Fitting a minibinder to a DUF7673 domain-containing protein

How does a small helical binder hold a surface that is partly greasy and partly crowded with charges of both signs? This site, on a DUF7673 domain-containing protein from Pseudomonadaceae, offers a helix with aliphatic side chains among glutamates, and loops where arginines lie near further acids. Covering the nonpolar groups can pay, but stripping water from a charge is costly unless it finds a partner.

The target sequence: MQANKCITDELNRLAVEEAERPYIRAAGVEALRRLVPVAQRDSGQSGVIARFLLSLYNGRAYPFSLTDLRGIDSALWDDCLAVLRLDRRPEQEVHQYIENGDVIWEGFKTVWRAWHTQYN

The starting binder, built on two helices: SEQEEQNRRDVEEEKRDFEARKRQLEALAEEGTKGVSEEEAKKIRALVQAEIKRPYTDLKLFIKMVWEN

The two are predicted to dock like this:
Amino acid sequence: MQANKCITDELNRLAVEEAERPYIRAAGVEALRRLVPVAQRDSGQSGVIARFLLSLYNGRAYPFSLTDLRGIDSALWDDCLAVLRLDRRPEQEVHQYIENGDVIWEGFKTVWRAWHTQYN
Amino acid sequence: SEQEEQNRRDVEEEKRDFEARKRQLEALAEEGTKGVSEEEAKKIRALVQAEIKRPYTDLKLFIKMVWEN
């Protein structure tokens, strides 16, 4: 009985996560589609968003300080959280959800290098 | 180089972790299908196979990330 309950609980947990996956994916992809244009602008928040998105591609090469998200618009912050939720259990690379994502993320690397040079 | 050796160790550790998780999930399916109908057993096996796919994808992306640097 105890072993069967543990097995059943684990299987139920997996089933719930699998059932939630399409909703997490849809919300995360839509959030990503909103963030990318912001990251490509030359505004006060653009650099923070670009570096955030780049770090999801490769956080070892392009580290990101989470405290840099403090003070961005709340809608953008919510979008960052939705992308993190999507990328927690990745089905593909983050940039692969975006048309021309390879080119766009190469642009984020340029933003990162300019930022890194300025502050190091 | 020492960085390349560390990268190989990191990858081997992640592969070992994936194989351990896969074995745990396969054991879960084995135990979870005992005494259930074949219809329910098919659903459980499909669920477990889907769950194995996530850590495998994680492993592939980790390997790519490690060797891109």

All structures and outcomes here are predicted by computation, and none is measured. Each mutant is made from, and compared with, the best design so far, called the incumbent. Substitutions always refer to the binder.

Would the p.Arg21Lys mutant outcompete the starting design for the target? No, it is predicted to lose by a wide margin. Binder Arg21, on the first helix, forms a salt bridge with target Glu10, while the mutant cannot be placed reliably. Lysine keeps the charge, so arginine's reach or its broad hydrogen-bonding tip may matter.

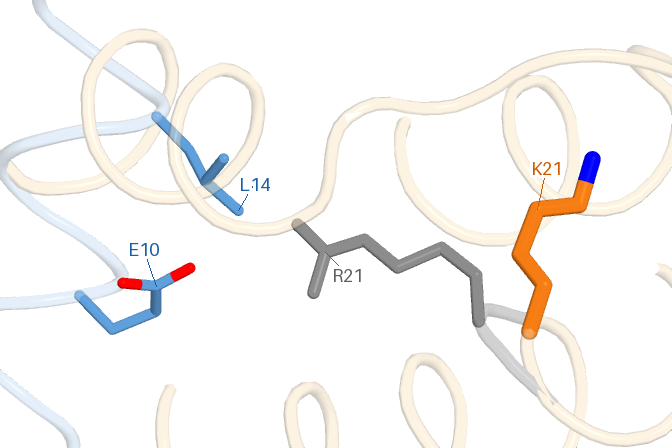
Close-up of p.Arg21Lys laid onto the earlier pose, with the old side chain gray, the new one orange, and target Glu10 and Leu14 blue. Only one of the repeated predictions is pictured each time, with dashes for its possible hydrogen bonds; the description keeps to bonds found in a majority of the models.

Is p.Lys64Leu/p.Met65Val favourable or unfavourable for binding? Strongly unfavourable, by prediction. Late in the second helix, binder Lys64 pairs with target Glu93, and binder Met65 lies against target Asn58 and Arg60. The mutant has no dependable binding arrangement. Leucine removes a charge and valine shortens a flexible side chain, and either could be responsible.

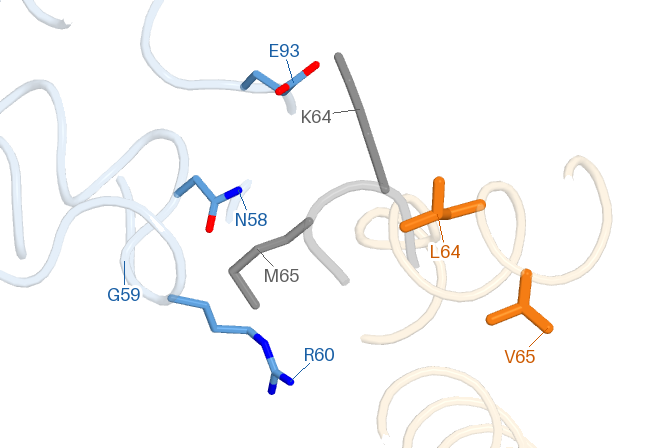
The p.Lys64Leu/p.Met65Val substitutions overlaid on the earlier pose, with target Asn58, Gly59, Arg60 and Glu93.

Before p.Leu28Tyr/p.Arg54Ser goes on an order sheet, does it hurt binding? Yes, predicted binding suffers badly. Binder Leu28 nestles against target Ile7, Glu10 and Leu11. Binder Arg54 bridges to target Glu91, but also sits near the like charges of target Arg21 and Arg25. With a bulkier residue at 28 and a smaller one at 54, no convincing complex emerges, and this mutant alone cannot divide the blame.

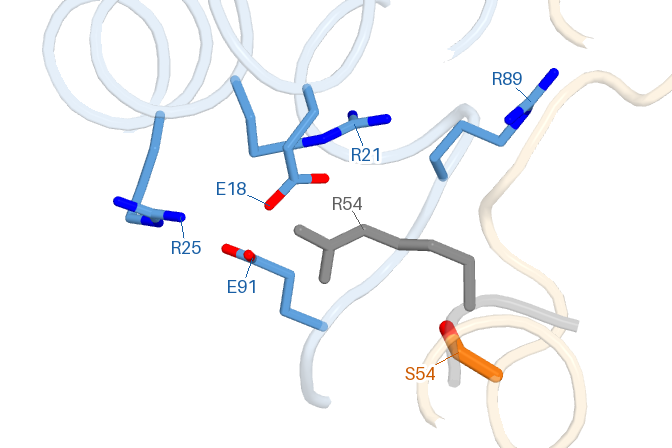
The p.Arg54Ser substitution overlaid on the earlier pose, with target Arg21, Arg25, Arg89 and Glu91.

Can you tell whether p.Lys42Ala/p.Arg54Ser damages the interface? It likely benefits modelled binding, and this mutant becomes the incumbent. Binder position 42 has no lasting target contact before or after. Binder Ser54 gives up the bridge to target Glu91, hydrogen-bonds to target Arg21 and rests against target Arg89. Binder Ala50 and Thr57 gain contact with target Glu18 and Pro90, respectively.

Relief of repulsion among arginines is a reasonable explanation, although neither substitution is tested alone. Since serine is acceptable here, suspicion for the previous loss falls on the tyrosine at binder position 28.

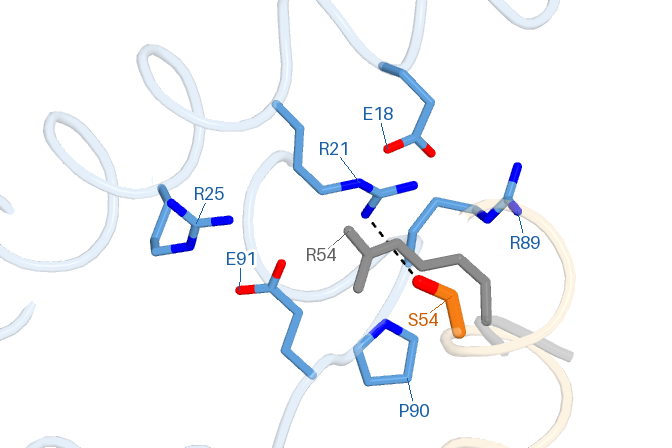
The p.Arg54Ser substitution among target Glu18, Arg21, Arg25, Arg89, Pro90 and Glu91.

Would p.Glu51Arg outcompete the incumbent? No, it is expected to lose heavily. On the second helix, binder Glu51 touches target Leu14 and forms a salt bridge with target Arg89, despite lying near target Glu17 and Glu18. Arginine pairs with Glu17 instead and brings positive charge up to Arg89, while binder Ser54 loses its contact there. Complementing target Arg89 appears to be worth more than satisfying the nearby acid.

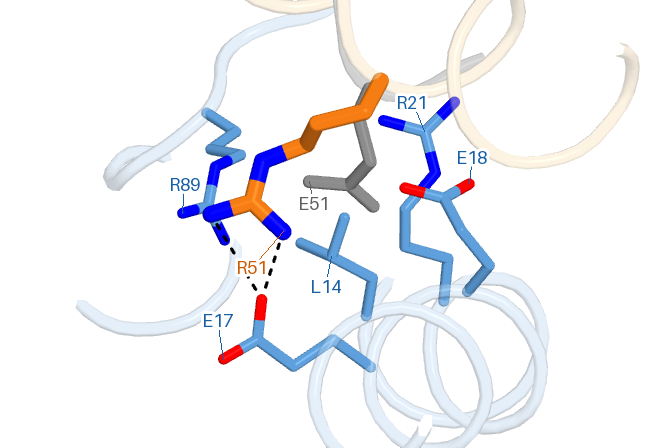
The p.Glu51Arg substitution with target Leu14, Glu17, Glu18 and Arg89.

Does p.Thr57Phe count as favourable or unfavourable? The prediction is very unfavourable. Binder Thr57, on the second helix, sits against target loop residues Pro90 and Glu91, and with phenylalanine the binder finds no settled position. A large ring lacking any polar group may suit this charged loop poorly.

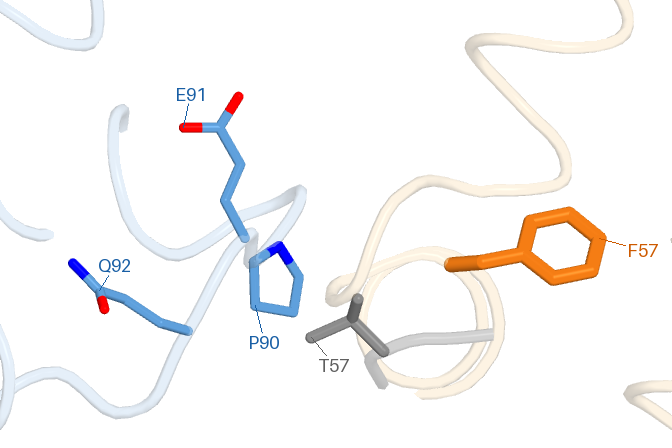
The p.Thr57Phe substitution overlaid on the earlier pose, beside target Pro90, Glu91 and Gln92.

Before anyone orders p.Arg21Gln, is it expected to hurt binding? Yes, computed binding suffers greatly, and the binder adopts a different pose. In this incumbent, binder Arg21 has no steady partner on the target, and neither does the glutamine. Direct contacts therefore do not explain the loss, and the starting bridge to target Glu10 cannot be the whole reason this position is sensitive.

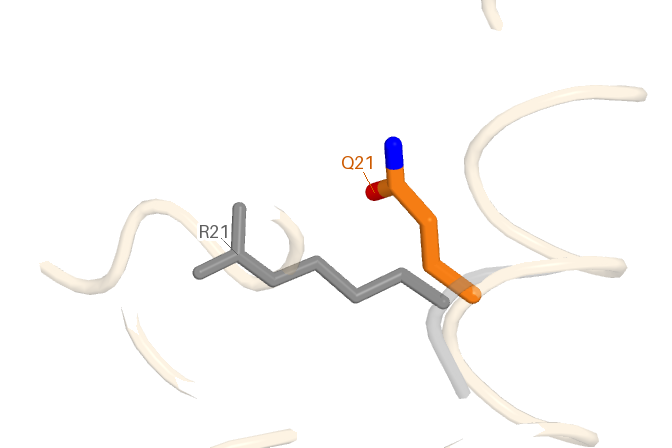
The p.Arg21Gln substitution, with the old binder laid onto the new pose and no target residue near enough to draw.

Does p.Glu68Arg damage the interface? No, predicted binding holds about level, and the incumbent stays. At the end of the binder's second helix, either residue hydrogen-bonds to target Tyr57. Arginine also leans on that tyrosine and bridges to target Glu93, but contacts elsewhere disappear, including the hydrogen bond from binder Ser54 to target Arg21. The gains and losses may cancel.

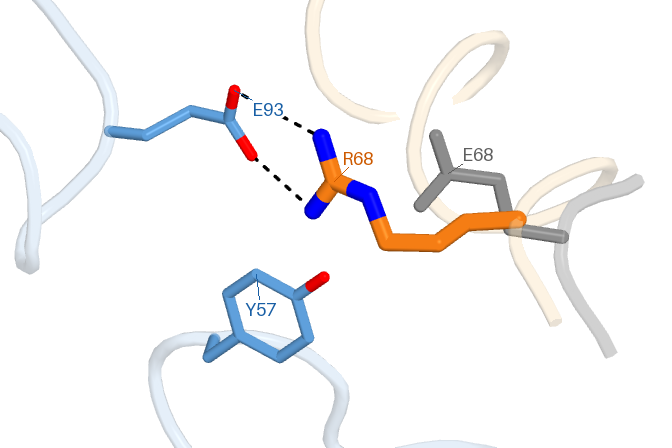
The p.Glu68Arg substitution beside target Tyr57 and Glu93.

Would p.Glu51Met/p.Leu61Lys beat the incumbent to the target? No, it is predicted to fall far behind, with no trustworthy placement. Methionine cannot keep binder Glu51's salt bridge to target Arg89. Lysine replaces binder Leu61, which rests against target Glu93, but any attraction it offers does not rescue the mutant. The result fits a need for an acid at 51 without isolating it.

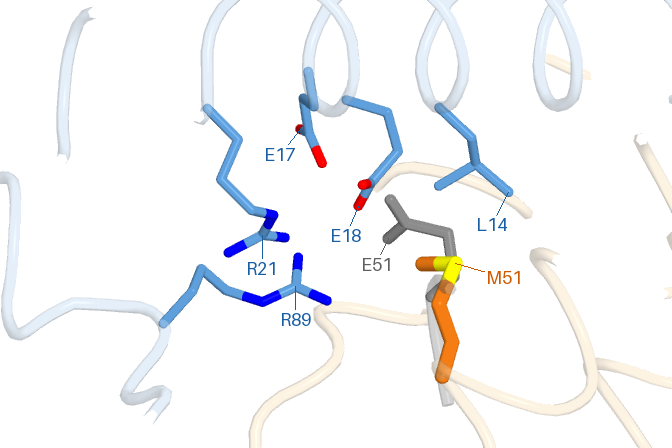
The p.Glu51Met substitution overlaid on the earlier pose, with target Leu14, Glu17, Glu18 and Arg89.

Is p.Glu51Arg/p.Met65Leu favourable or unfavourable for binding? Highly unfavourable in the model, which yields no reliable complex. The charge reversal facing target Arg89 is already costly alone and probably suffices here. Whether leucine can stand in for binder Met65 against target Asn58 and Arg60 remains unresolved.

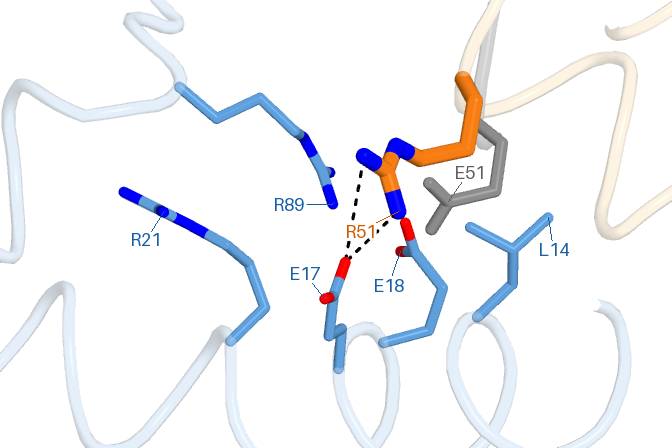
The p.Glu51Arg substitution amid target Leu14, Glu17, Glu18, Arg21 and Arg89.

Before p.Glu14Arg is sent for synthesis, does it hurt binding? No, it is predicted to help, and it joins p.Lys42Ala/p.Arg54Ser in the incumbent. Neither residue at this first-helix position steadily touches the target, and binder Asn69 even loses a hydrogen bond to target Asn58. The contacts leave the gain unexplained, though a changed charge balance within the binder could contribute.

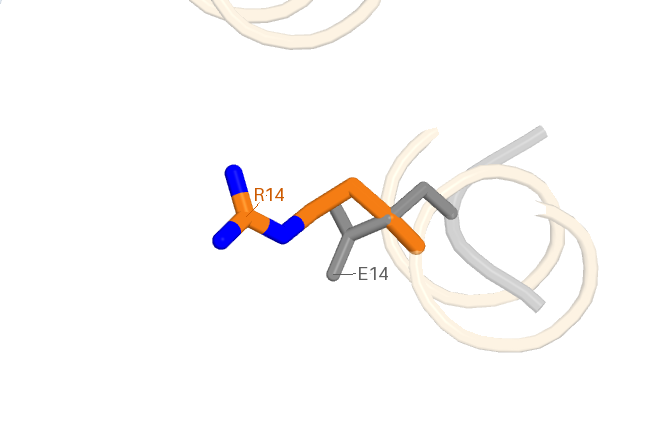
The p.Glu14Arg substitution, with no target residue close enough to be drawn.

Could you say whether p.Pro55Asp damages the interface? It likely improves predicted binding, and it is carried forward. Binder Pro55, within the second helix, has no regular target contact, whereas aspartate forms a salt bridge with target Arg89. Binder Asp58 now bridges to that arginine too, alongside binder Glu51.

This acidic cluster plausibly outweighs the loss of binder Ser54's contacts and the new proximity of binder Arg21 to target Arg89. Replacing proline also restores a backbone amide hydrogen, which may steady the helix.

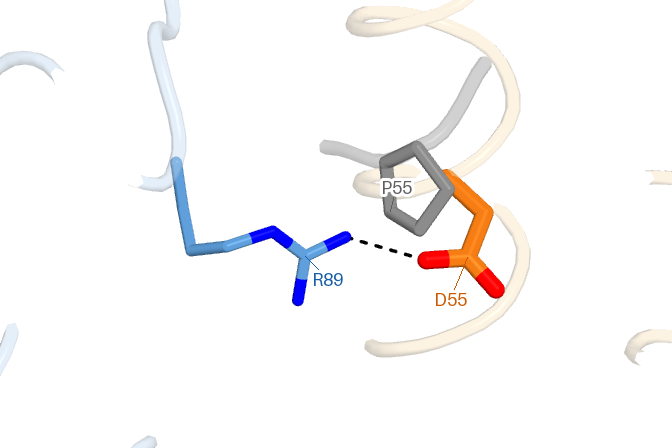
The p.Pro55Asp substitution beside target Arg89.

Would p.Leu28Arg outcompete this incumbent? No, the prediction is a heavy loss, without a well-defined complex. Binder Leu28 covers target Ile7, Glu10 and Leu11. Arginine could in principle pair with the glutamate, but it brings a long, charged side chain onto a largely aliphatic patch. Together with the earlier tyrosine mutant, this suggests a preference for compact, nonpolar packing.

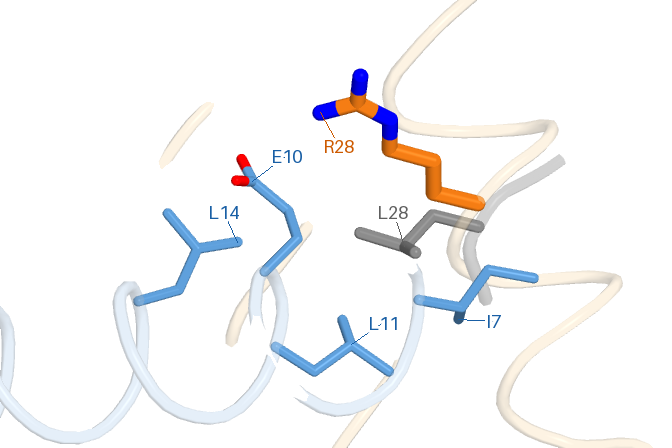
The p.Leu28Arg substitution overlaid on the earlier pose, with target Ile7, Glu10, Leu11 and Leu14.

Is p.Thr57Tyr a favourable or an unfavourable substitution? Unfavourable for predicted binding. Binder Thr57 now touches target Glu91, while tyrosine spreads across target Pro90, Glu91 and Gln92. Other contacts shift, and binder Lys64 loses its packing against target Glu93. As with phenylalanine, the ring may be too bulky to let the helix sit well, even though it covers more of the loop.

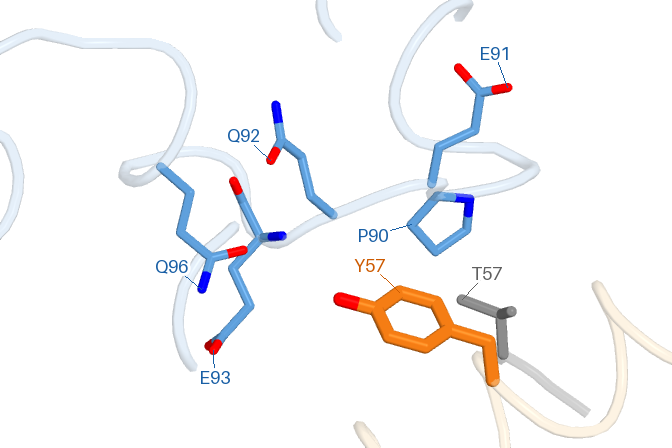
The p.Thr57Tyr substitution with target Pro90, Glu91, Gln92 and Glu93.

Before p.Phe18Tyr/p.Thr57Asn is ordered, does it hurt binding? No, it is essentially neutral in the prediction, and neither substitution is kept. Binder position 18, on the first helix, makes no sustained target contact with either ring. Binder Asn57 only grazes target Pro90 and Glu91. Close packing at 57 thus seems dispensable when the side chain stays small and polar.

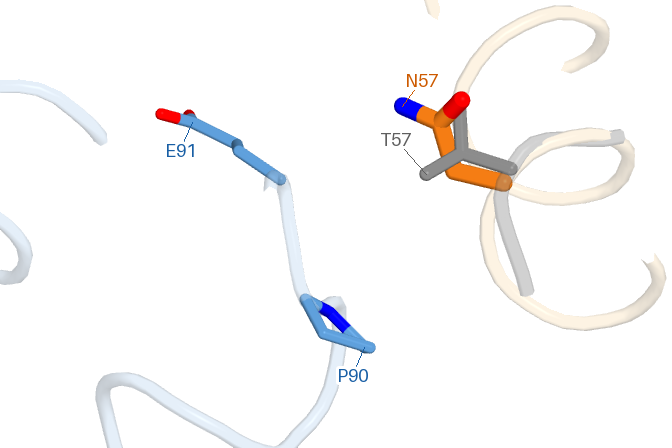
The p.Thr57Asn substitution beside target Pro90 and Glu91.

Can you tell whether p.Leu47Ile harms the interface? Modelled binding likely holds, leaving the incumbent in place. Binder Leu47, on the second helix, lies against target Leu14, Ala15 and Glu18. Isoleucine keeps the nonpolar partners and lets go of Glu18, while binder Ser54 regains its hydrogen bond to target Arg21. A similar aliphatic volume apparently serves about as well.

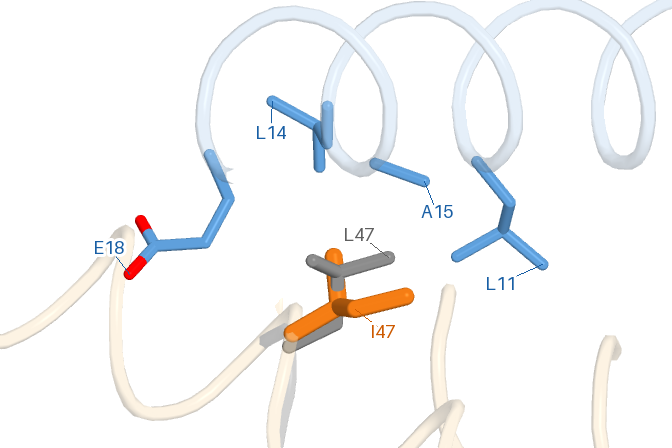
The p.Leu47Ile substitution with target Leu11, Leu14, Ala15 and Glu18.

Would p.Leu47Ala/p.Asp58Gly outcompete the incumbent? No, it is predicted to be far weaker. Binder Ala47 reaches only target Leu14, and binder Gly58 merely brushes target Pro90. The salt bridges from binder positions 58 and 55 to target Arg89 both vanish. Thinner packing, a broken acidic cluster and glycine's tendency to loosen helices could all contribute, and their shares cannot be separated.

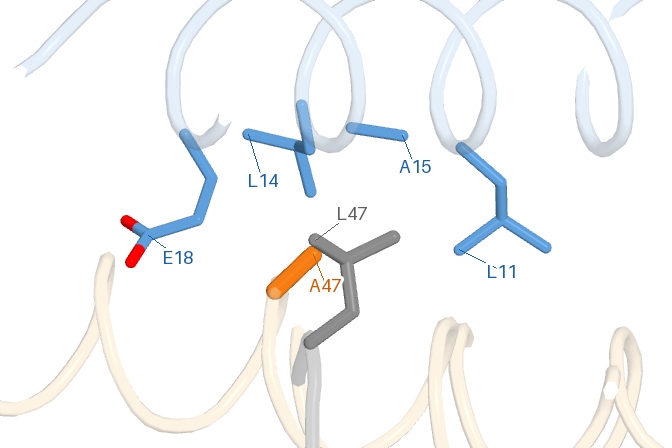
The p.Leu47Ala substitution with target Leu11, Leu14, Ala15 and Glu18.

The best design overall carries p.Glu14Arg/p.Lys42Ala/p.Arg54Ser/p.Pro55Asp. It is predicted to bind far better than the starting design, and its interface is modelled with confidence.

Its sequence: SEQEEQNRRDVEERKRDFEARKRQLEALAEEGTKGVSEEEAAKIRALVQAEIKSDYTDLKLFIKMVWEN

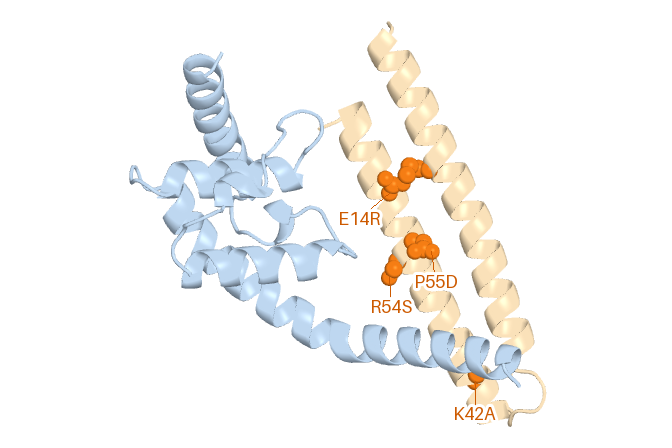
The whole final complex, with the target pale blue, the binder pale orange, and side chains that differ from the start as orange spheres.

What, then, does this target want from a binder? Along the target helix, the predictions favour medium-sized aliphatic side chains: binder Leu28 against target Ile7 and Leu11, and leucine or isoleucine at binder position 47 against target Leu14 and Ala15. Around target Arg89 they favour acids, supplied by binder Glu51, Asp55 and Asp58. Small polar residues suit binder positions 54 and 57, although the gain with serine at 54 comes jointly with alanine at 42. Arginine is favoured at binder positions 14 and 21, for reasons the contacts do not reveal.

The target loops are also held by binder Lys64, paired with target Glu93, by binder Leu61 against target Pro90 and Gln92, and by binder Met65 against target Asn58 and Arg60. These are changed only in combination, so their individual needs are uncertain. Other contacts, including binder Asp10 with target Arg60 and binder Ile44 with target Leu11, remain untested.

The predictions argue against charge or probably aromatic bulk at binder position 28, losing the acid at 51, an aromatic ring at 57, replacing the arginine at 21, and trimming 47 and 58 together. They favour judging each charge by all its neighbours, since a salt bridge may be poor value when it brings a binder arginine close to the target's own.